Biochemist: What is the target?

Structural biologist: A DUF503 domain-containing protein from Calditerrivibrio nitroreducens. The site spans strands around K9 and D87, a neighboring helix and a loop.

Biochemist: The binder is an antibody Fv, numbered sequentially along each chain.

Target: MLIGSLLLKMNIPAARTLKDKRSVINSLKAKLRNKFNVSVAEVGDKDFWQSAEIAIVVVGDESALIDSQLQEVIKFVENTRDAFIVDIQQEIF

Starting binder: VH: EVQLQQSGAELVKPGASVKLSCTASGFPVTGRNIHWVKQRPEKGLEWIGRIIPVIGKTKYDPKFQDKATITADTSSNTAYLQLSSLTSEDTAVYYCAGSKNWGMSYWGQGTTLTVSS VL: DIQMTQSPASLSASVGETVTITCRASGNVYDDLAWYQQKQGKSPQLLVYNTNKLADGVPSRFSGSGSGTQYSLKINSLQPEDFGSYYCQHSGSGYWTFGGGTKLEIK

Co-folded model of the target and the binder:
């Protein structure tokens, strides 16, 4: 059993309240769950309007397939209009 | 073991261009941001920019936007820094660094660039 | 663009003393503040990330603190191996900006 993890630091420049940020982040999480077989949560910067840390986790039995899936997740998030990737961290356990 | 191995020292003439390399081992560059940092003794550490290799997206400090070009080749697990129109102000040590824990956790050994007539 | 003001620029202290280095940001950096140590002739090394979290293998005599625009690195019980240069760095605005550095010399 292998576990793939992906941490994303996101910037949400148009957010002016926590409610604005939550709307953007909740929409992104729903889209990710719809498109990919992943677990997703906001895990940091919860009190900041314009910053969020998002964790994505997958399970599998081949590291190359996990890596490919996480790369597709990154590309999908990059196409999001309302939130921008600042930093990434990918690990396979 | 995780390593960033940088290319060797360069001696170049003013007006030329140079391309420095940073090859990762022990991890794929697609899993990290790769940063480039300049160091002159009088100015300390200066962030040049970074690339997100999986998507090829770059961001630069405005001071380097017309000086530096950062690229990555994911098939060779290598990031590059190209510096153009070299002057004596470009004489420095250049580091590459890989992010972890939102910090620059993995550093290359540095490449010394000397721009001399 | 957020500017970092690091102070002091140089500091001289004896082994066993406690020292504090500060960084002030021109705007909110969302606690995305890191500290690096660089010994002469070596690459920088991450000490502290996310304001107050120690990187792997960093001794507990190092500690980071702060919020908003004001951040500090504290070194308790200074050891001979602690001399060198220290830099703060933020990434809260999507740019990675270093402070000007502090050269720590052991008396």
């Amino acid at each position: 059993m292998l576990i793939g993890s992906l941490l994303l630091k996101m910037n949400i420049p148009a957010a002016r309240t926590l409610k604005d940020k939550r709307s953007v982040i909740n929409s992104l999480k729903a889209k990710l769950r719809n498109k990919f077989n992943v677990s997703v949560a906001e895990v940091g910067d919860k009190d900041f309007w314009q910053s969020a840390e998002i964790a994505i986790v997958v399970v599998g039995d081949e590291s190359a397939l996990i890596d490919s899936q996480l790369q597709e997740v990154i590309k999908f998030v990059e196409n999001t209009r309302d939130a921008f990737i600042v930093d990434i961290q990918q690990e396979i356990f | 073991e995780v390593q960033l191995q940088q290319s060797g020292a360069e001696l170049v003439k003013p007006g030329a261009s140079v391309k420095l390399s940073c090859t990762a081992s022990g991890f794929p560059v697609t899993g990290r941001n790769i940063h480039w940092v300049k160091q002159r003794p009088e100015k300390g550490l200066e962030w040049i920019g970074r690339i997100i290799p999986v998507i090829g997206k770059t961001k630069y400090d405005p001071k380097f936007q017309d000086k530096a070009t950062i690229t990555a080749d994911t098939s060779s697990n290598t990031a590059y820094l190209q510096l153009s129109s070299l002057t004596s102000e470009d004489t420095a040590v250049y580091y590459c660094a890989g992010s972890k824990n939102w910090g620059m956790s993995y550093w290359g050994q540095g490449t010394t660039l000397t721009v001399s007539s | 663009d957020i500017q970092m003001t690091q102070s002091p620029a140089s500091l001289s202290a004896s082994v066993g003393e406690t020292v504090t280095i500060t960084c002030r940001a021109s705007g909110n950096v969302y606690d995305d503040l890191a500290w690096y140590q660089q010994k002469q002739g070596k690459s920088p090394q991450l000490l502290v990330y996310n304001t107050n979290k120690l990187a792997d293998g960093v001794p507990s005599r190092f500690s980071g603190s702060g919020s908003g625009t004001q951040y500090s690195l504290k070194i308790n019980s200074l050891q001979p191996e602690d001399f060198g240069s220290y830099y703060c760095q933020h990434s809260g605005s999507g740019y990675w900006t270093f402070g000007g550095g502090t050269k720590l010399e052991i008396k």

Structural biologist: However plausible, all the structures and binding effects here are computed, not measured.

Biochemist: Does predicted binding rise with heavy-chain N33K + light-chain Y30T?

Structural biologist: No, it falls sharply. In CDR-H1, lysine trades asparagine's hydrogen bonds to target V86 and D87 for a D87 salt bridge and a bond to the I88 backbone. In CDR-L1, threonine loses tyrosine's contacts with target F48 and Q50. The pose shifts, and either mutation could be responsible.

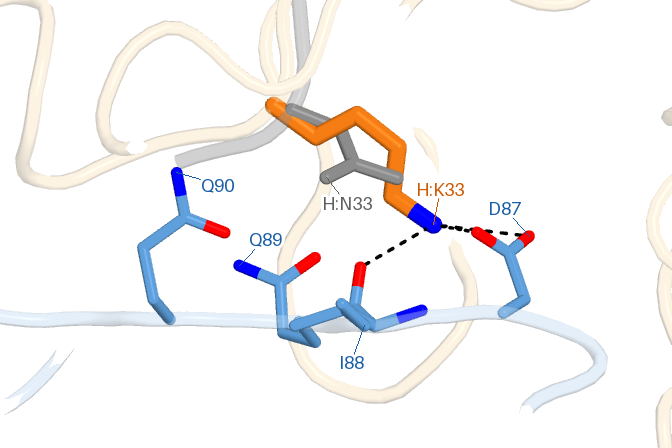
Heavy-chain N33K near target D87 and I88, the old binder laid onto the new pose, with the old side chain gray, the new orange and target residues blue. The close-ups each come from a single predicted structure, whose polar contacts are dashed; only those that persist from model to model count as bonds in the text.

Biochemist: Would heavy-chain G31S be expected to bind better or worse than the incumbent?

Structural biologist: Better, so it carries forward. Serine keeps glycine's backbone hydrogen bond with target Q90 and adds packing there, apparently outweighing the bond that heavy-chain R32 loses to that residue.

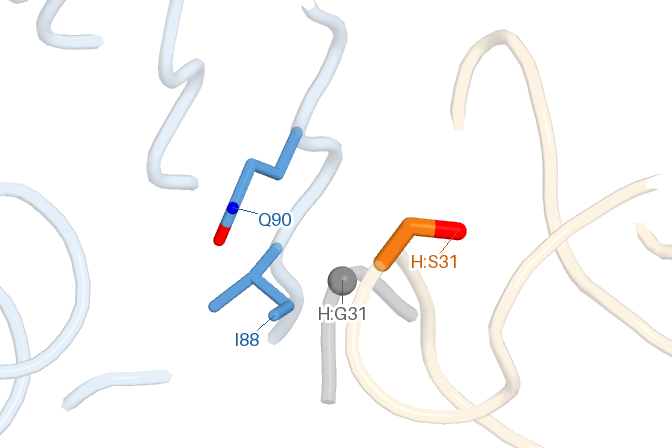
Heavy-chain G31S beside target I88 and Q90.

Biochemist: Is modelled binding worse or better with heavy-chain V54I + light-chain W96V?

Structural biologist: Worse. Isoleucine in CDR-H2 keeps valine's packing on target Q71 and I74 and adds a backbone hydrogen bond, while the CDR-L3 valine loses tryptophan's contact with target V86. Heavy-chain N33 also lets go of target D87, which may be the real cost.

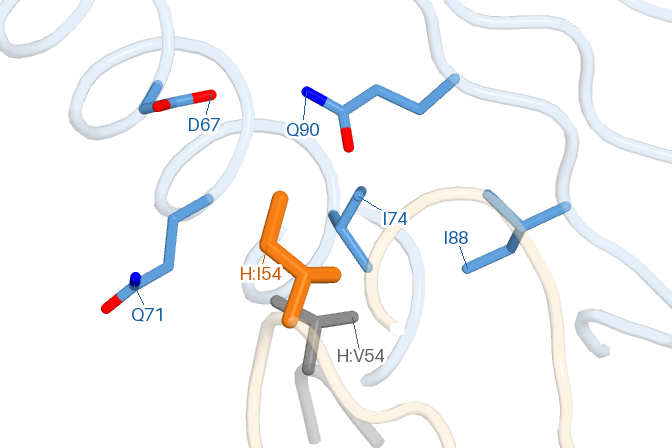
Heavy-chain V54I near target Q71 and I74.

Biochemist: Is the binder improved by light-chain D32E + W96I?

Structural biologist: By prediction, yes, and both are kept. Glutamate preserves the salt bridge to target K9 without aspartate's closeness to the acidic D45 and E53, plausibly easing repulsion. Isoleucine gives up the packing on target V86, so that contact seems dispensable. Neither mutation is isolated.

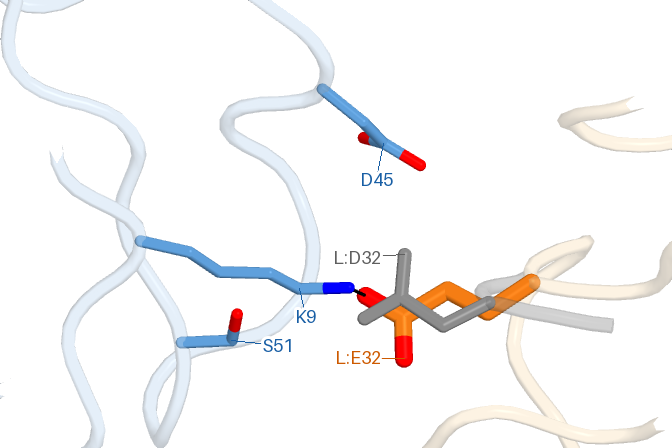
Light-chain D32E with target K9, D45 and S51.

Biochemist: Weaker or stronger with heavy-chain R32Y + light-chain E32I + S93F?

Structural biologist: Much weaker, as modelled. Arginine only grazes the target in the incumbent; tyrosine packs on target Q89, and phenylalanine, replacing a marginal serine, reaches P13 and F84. But isoleucine swaps the K9 salt bridge for packing on target S51, the pose shifts, and heavy-chain N33 loses its D87 hydrogen bond. Added packing apparently cannot compensate.

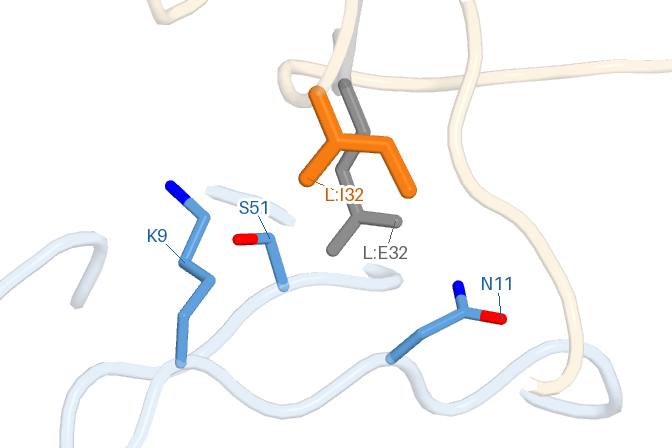
Light-chain E32I near target K9 and S51, with the old binder laid onto the new pose.

Biochemist: Does predicted binding rise with heavy-chain R32M alone?

Structural biologist: No, it drops steeply. Arginine brushes target I88 and Q90, and methionine brushes I88, so contacts hardly explain it. Arginine forms a salt bridge with target E91 in the starting design, and its charge may still matter.

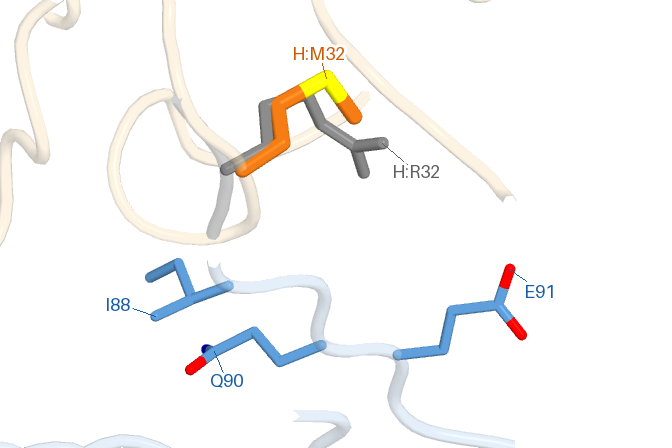
Heavy-chain R32M near target I88, Q90 and E91.

Biochemist: Would heavy-chain S31T + S99F + N101R bind better or worse than the incumbent?

Structural biologist: Far worse, by prediction. Hydrogen bonds to the target's strand disappear: from position 31 to Q90, and in CDR-H3 from 99 to D87 and 101 to Q89. Arginine gains a salt bridge with target E53, but heavy-chain W102 loses its hold there. Bulkier side chains may spoil the close fit.

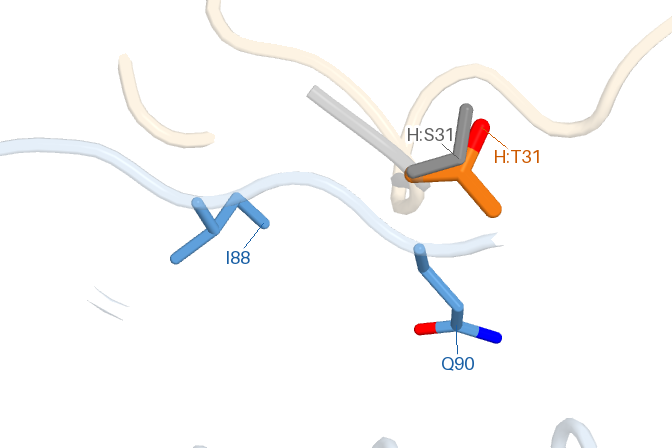
Heavy-chain S31T beside target I88 and Q90.

Biochemist: Is modelled binding worse or better with heavy-chain I55L?

Structural biologist: Neither, so the incumbent stays. Leucine extends this CDR-H2 contact from target E78 to I74 and K75 along the helix. Heavy-chain R50 loses a hydrogen bond to the target's V86 backbone, perhaps cancelling the gain.

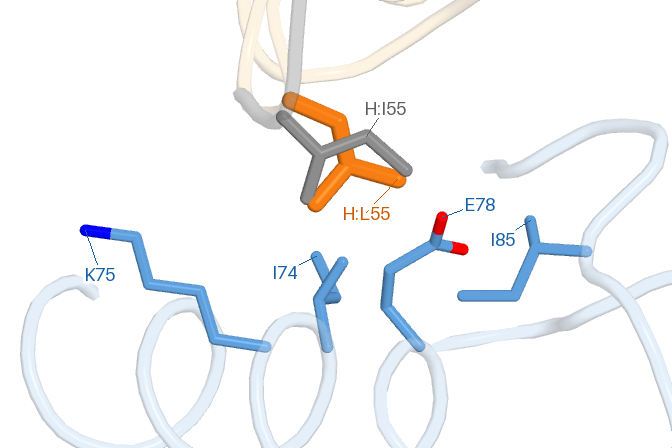
Heavy-chain I55L with target I74, K75 and E78.

Biochemist: Is the binder improved by heavy-chain S31A?

Structural biologist: It appears not; the prediction is about the same, and serine stays. Alanine keeps both the backbone hydrogen bond and the packing with target Q90, suggesting that a small side chain suffices, without the hydroxyl.

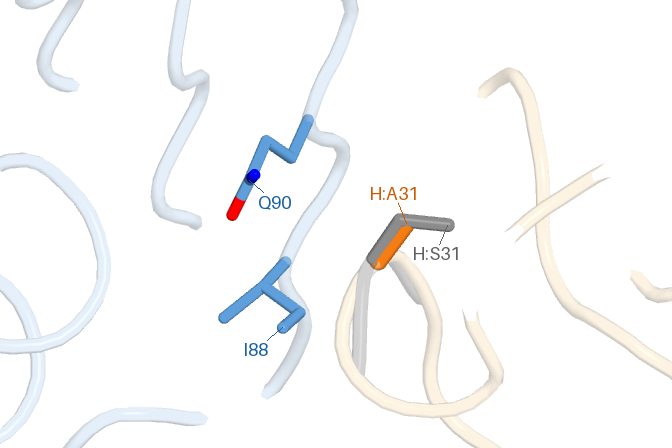
Heavy-chain S31A beside target I88 and Q90.

Biochemist: Weaker or stronger with heavy-chain I55A + light-chain Y30N?

Structural biologist: Predicted to be weaker. The smaller residues still touch target E78 and F48 respectively, but presumably bury less surface. Heavy-chain I52 also loses its packing on target I88.

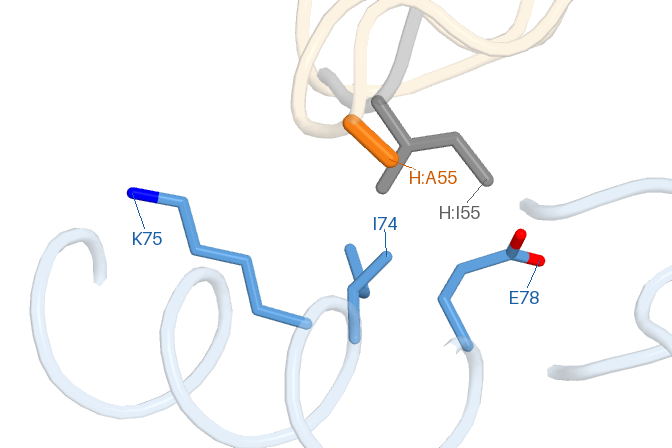
Heavy-chain I55A near target I74, K75 and E78.

Biochemist: Does computed binding rise with heavy-chain I52N?

Structural biologist: No, it falls a long way. Isoleucine in CDR-H2 rests on target I85 and I88. With asparagine the complex cannot be placed reliably, so its contacts are unknown, but a polar amide probably suits that hydrophobic patch poorly.

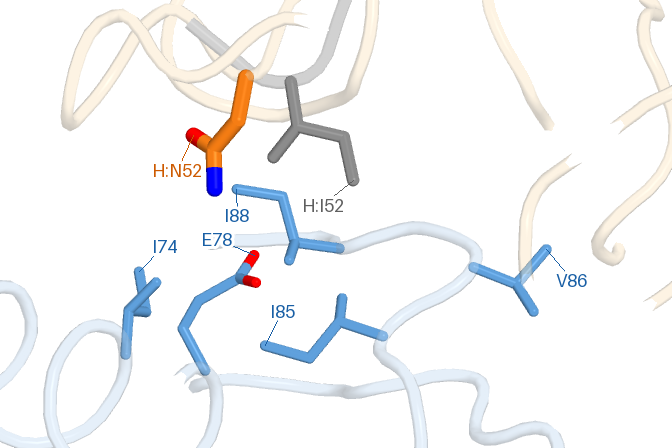
Heavy-chain I52N near target I85 and I88.

Biochemist: Would heavy-chain I55L + G103S + light-chain S93L bind better or worse than the incumbent?

Structural biologist: Better, as modelled, and all carry forward. Light-chain L93 packs on target N11, F48, Q50 and S51, where serine only skimmed N11 and V86. Heavy-chain L55 again spans the helix, while position 103 has no steady contact before or after. New hydrogen bonds join heavy-chain K57 to the target's I85 backbone and light-chain N50 to target K46. Since I55L alone is neutral, L93 is the likeliest contributor, though unproven.

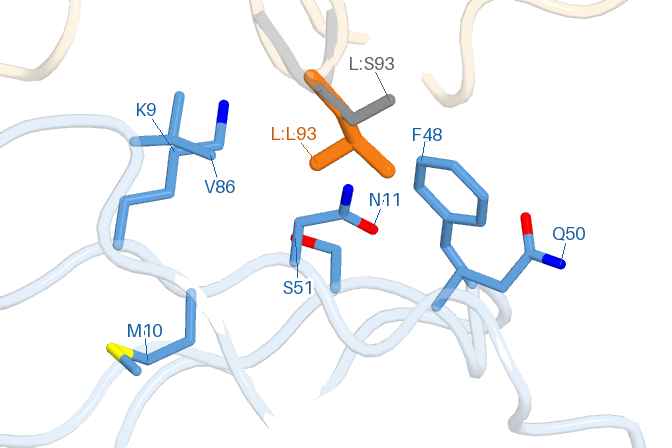
Light-chain S93L with target N11, F48, Q50 and S51.

Biochemist: Is predicted binding worse or better with heavy-chain L55A + N101D?

Structural biologist: Much worse. Alanine abandons target I74 and K75 and scarcely reaches E78. Aspartate keeps the backbone hydrogen bond to target Q89 but brings negative charge to a face bearing E53 and D87. Both could hurt, and the recently gained hydrogen bonds vanish too.

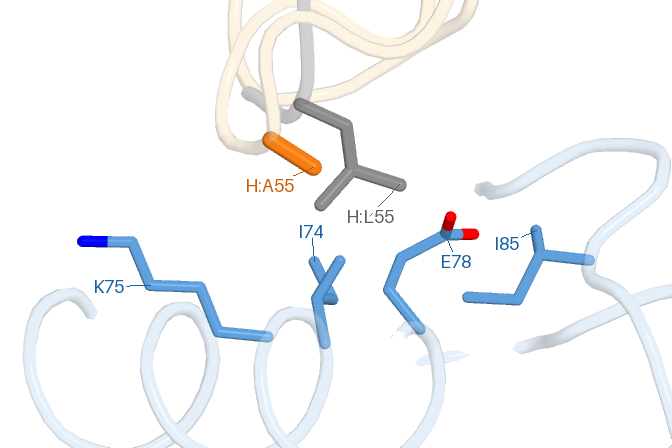
Heavy-chain L55A near target I74, K75 and E78.

Biochemist: Is the binder improved by heavy-chain S31N + R32L?

Structural biologist: It appears not; modelled binding worsens greatly. Asparagine keeps serine's contacts with target Q90, and leucine, like arginine, grazes I88. Light-chain N50 loses target K46, but contacts explain little. Given R32M, removing arginine is the main suspect.

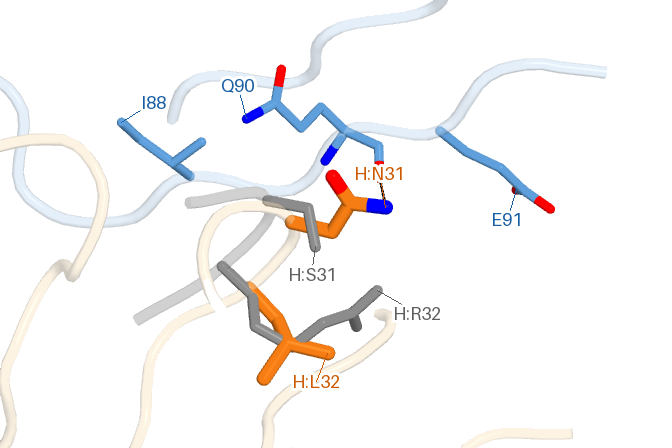
Heavy-chain S31N + R32L near target I88, Q90 and E91.

Biochemist: Weaker or stronger with heavy-chain L55H + light-chain E32W + L93W?

Structural biologist: Far weaker, by prediction. Histidine hydrogen-bonds to target E78 but loses I74 and K75. Light-chain W32 packs on target K9, F48 and S51 at the cost of the salt bridge, while W93 loses leucine's contact with F48. Aromatic bulk seems a poor substitute, though the effects cannot be separated.

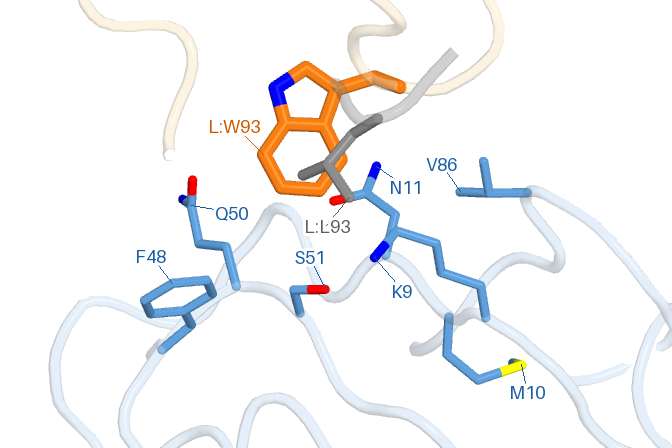
Light-chain L93W with target N11, F48, Q50 and S51.

Biochemist: Which design is best overall?

Structural biologist: The one with heavy-chain G31S + I55L + G103S and light-chain D32E + S93L + W96I. It has a confidently modelled interface and is predicted to bind far better than the start.

Final binder: VH: EVQLQQSGAELVKPGASVKLSCTASGFPVTSRNIHWVKQRPEKGLEWIGRIIPVLGKTKYDPKFQDKATITADTSSNTAYLQLSSLTSEDTAVYYCAGSKNWSMSYWGQGTTLTVSS VL: DIQMTQSPASLSASVGETVTITCRASGNVYDELAWYQQKQGKSPQLLVYNTNKLADGVPSRFSGSGSGTQYSLKINSLQPEDFGSYYCQHSGLGYITFGGGTKLEIK

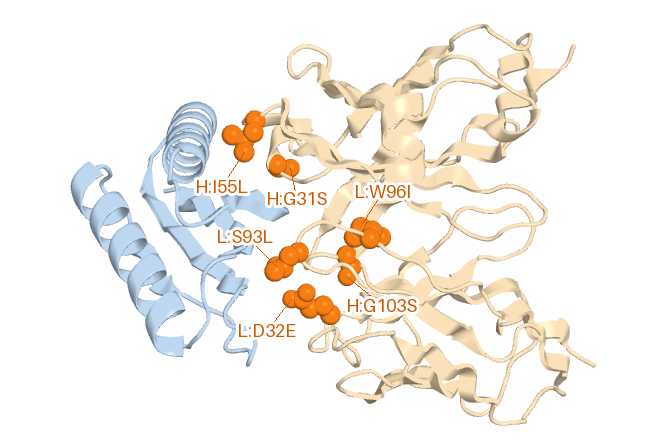
The final complex, target pale blue and binder pale orange, with side chains that differ from the start as orange spheres.

Biochemist: What does this target want from a binder?

Structural biologist: The predictions favor hydrogen bonds along the target's V86 to Q90 strand, from heavy-chain N33, S99, N101 and a serine or alanine at 31. They favor aliphatic packing from heavy-chain I52 on target I85 and I88, and from V54 and a leucine or isoleucine at 55 on the helix. Heavy-chain W102 against the sheet and K57 paired with target E78 also carry the interface, though neither is varied. On the light chain, the best design pairs E32 with target K9 and sets Y30 and L93 against the F48 loop.

The predictions most clearly disfavor making heavy-chain 52 polar or replacing heavy-chain R32, however peripheral it looks. With less certainty, since these mutations come in combinations, they disfavor shrinking heavy-chain 55 to alanine, crowding the strand with large side chains, and trading the K9 salt bridge for hydrophobic bulk.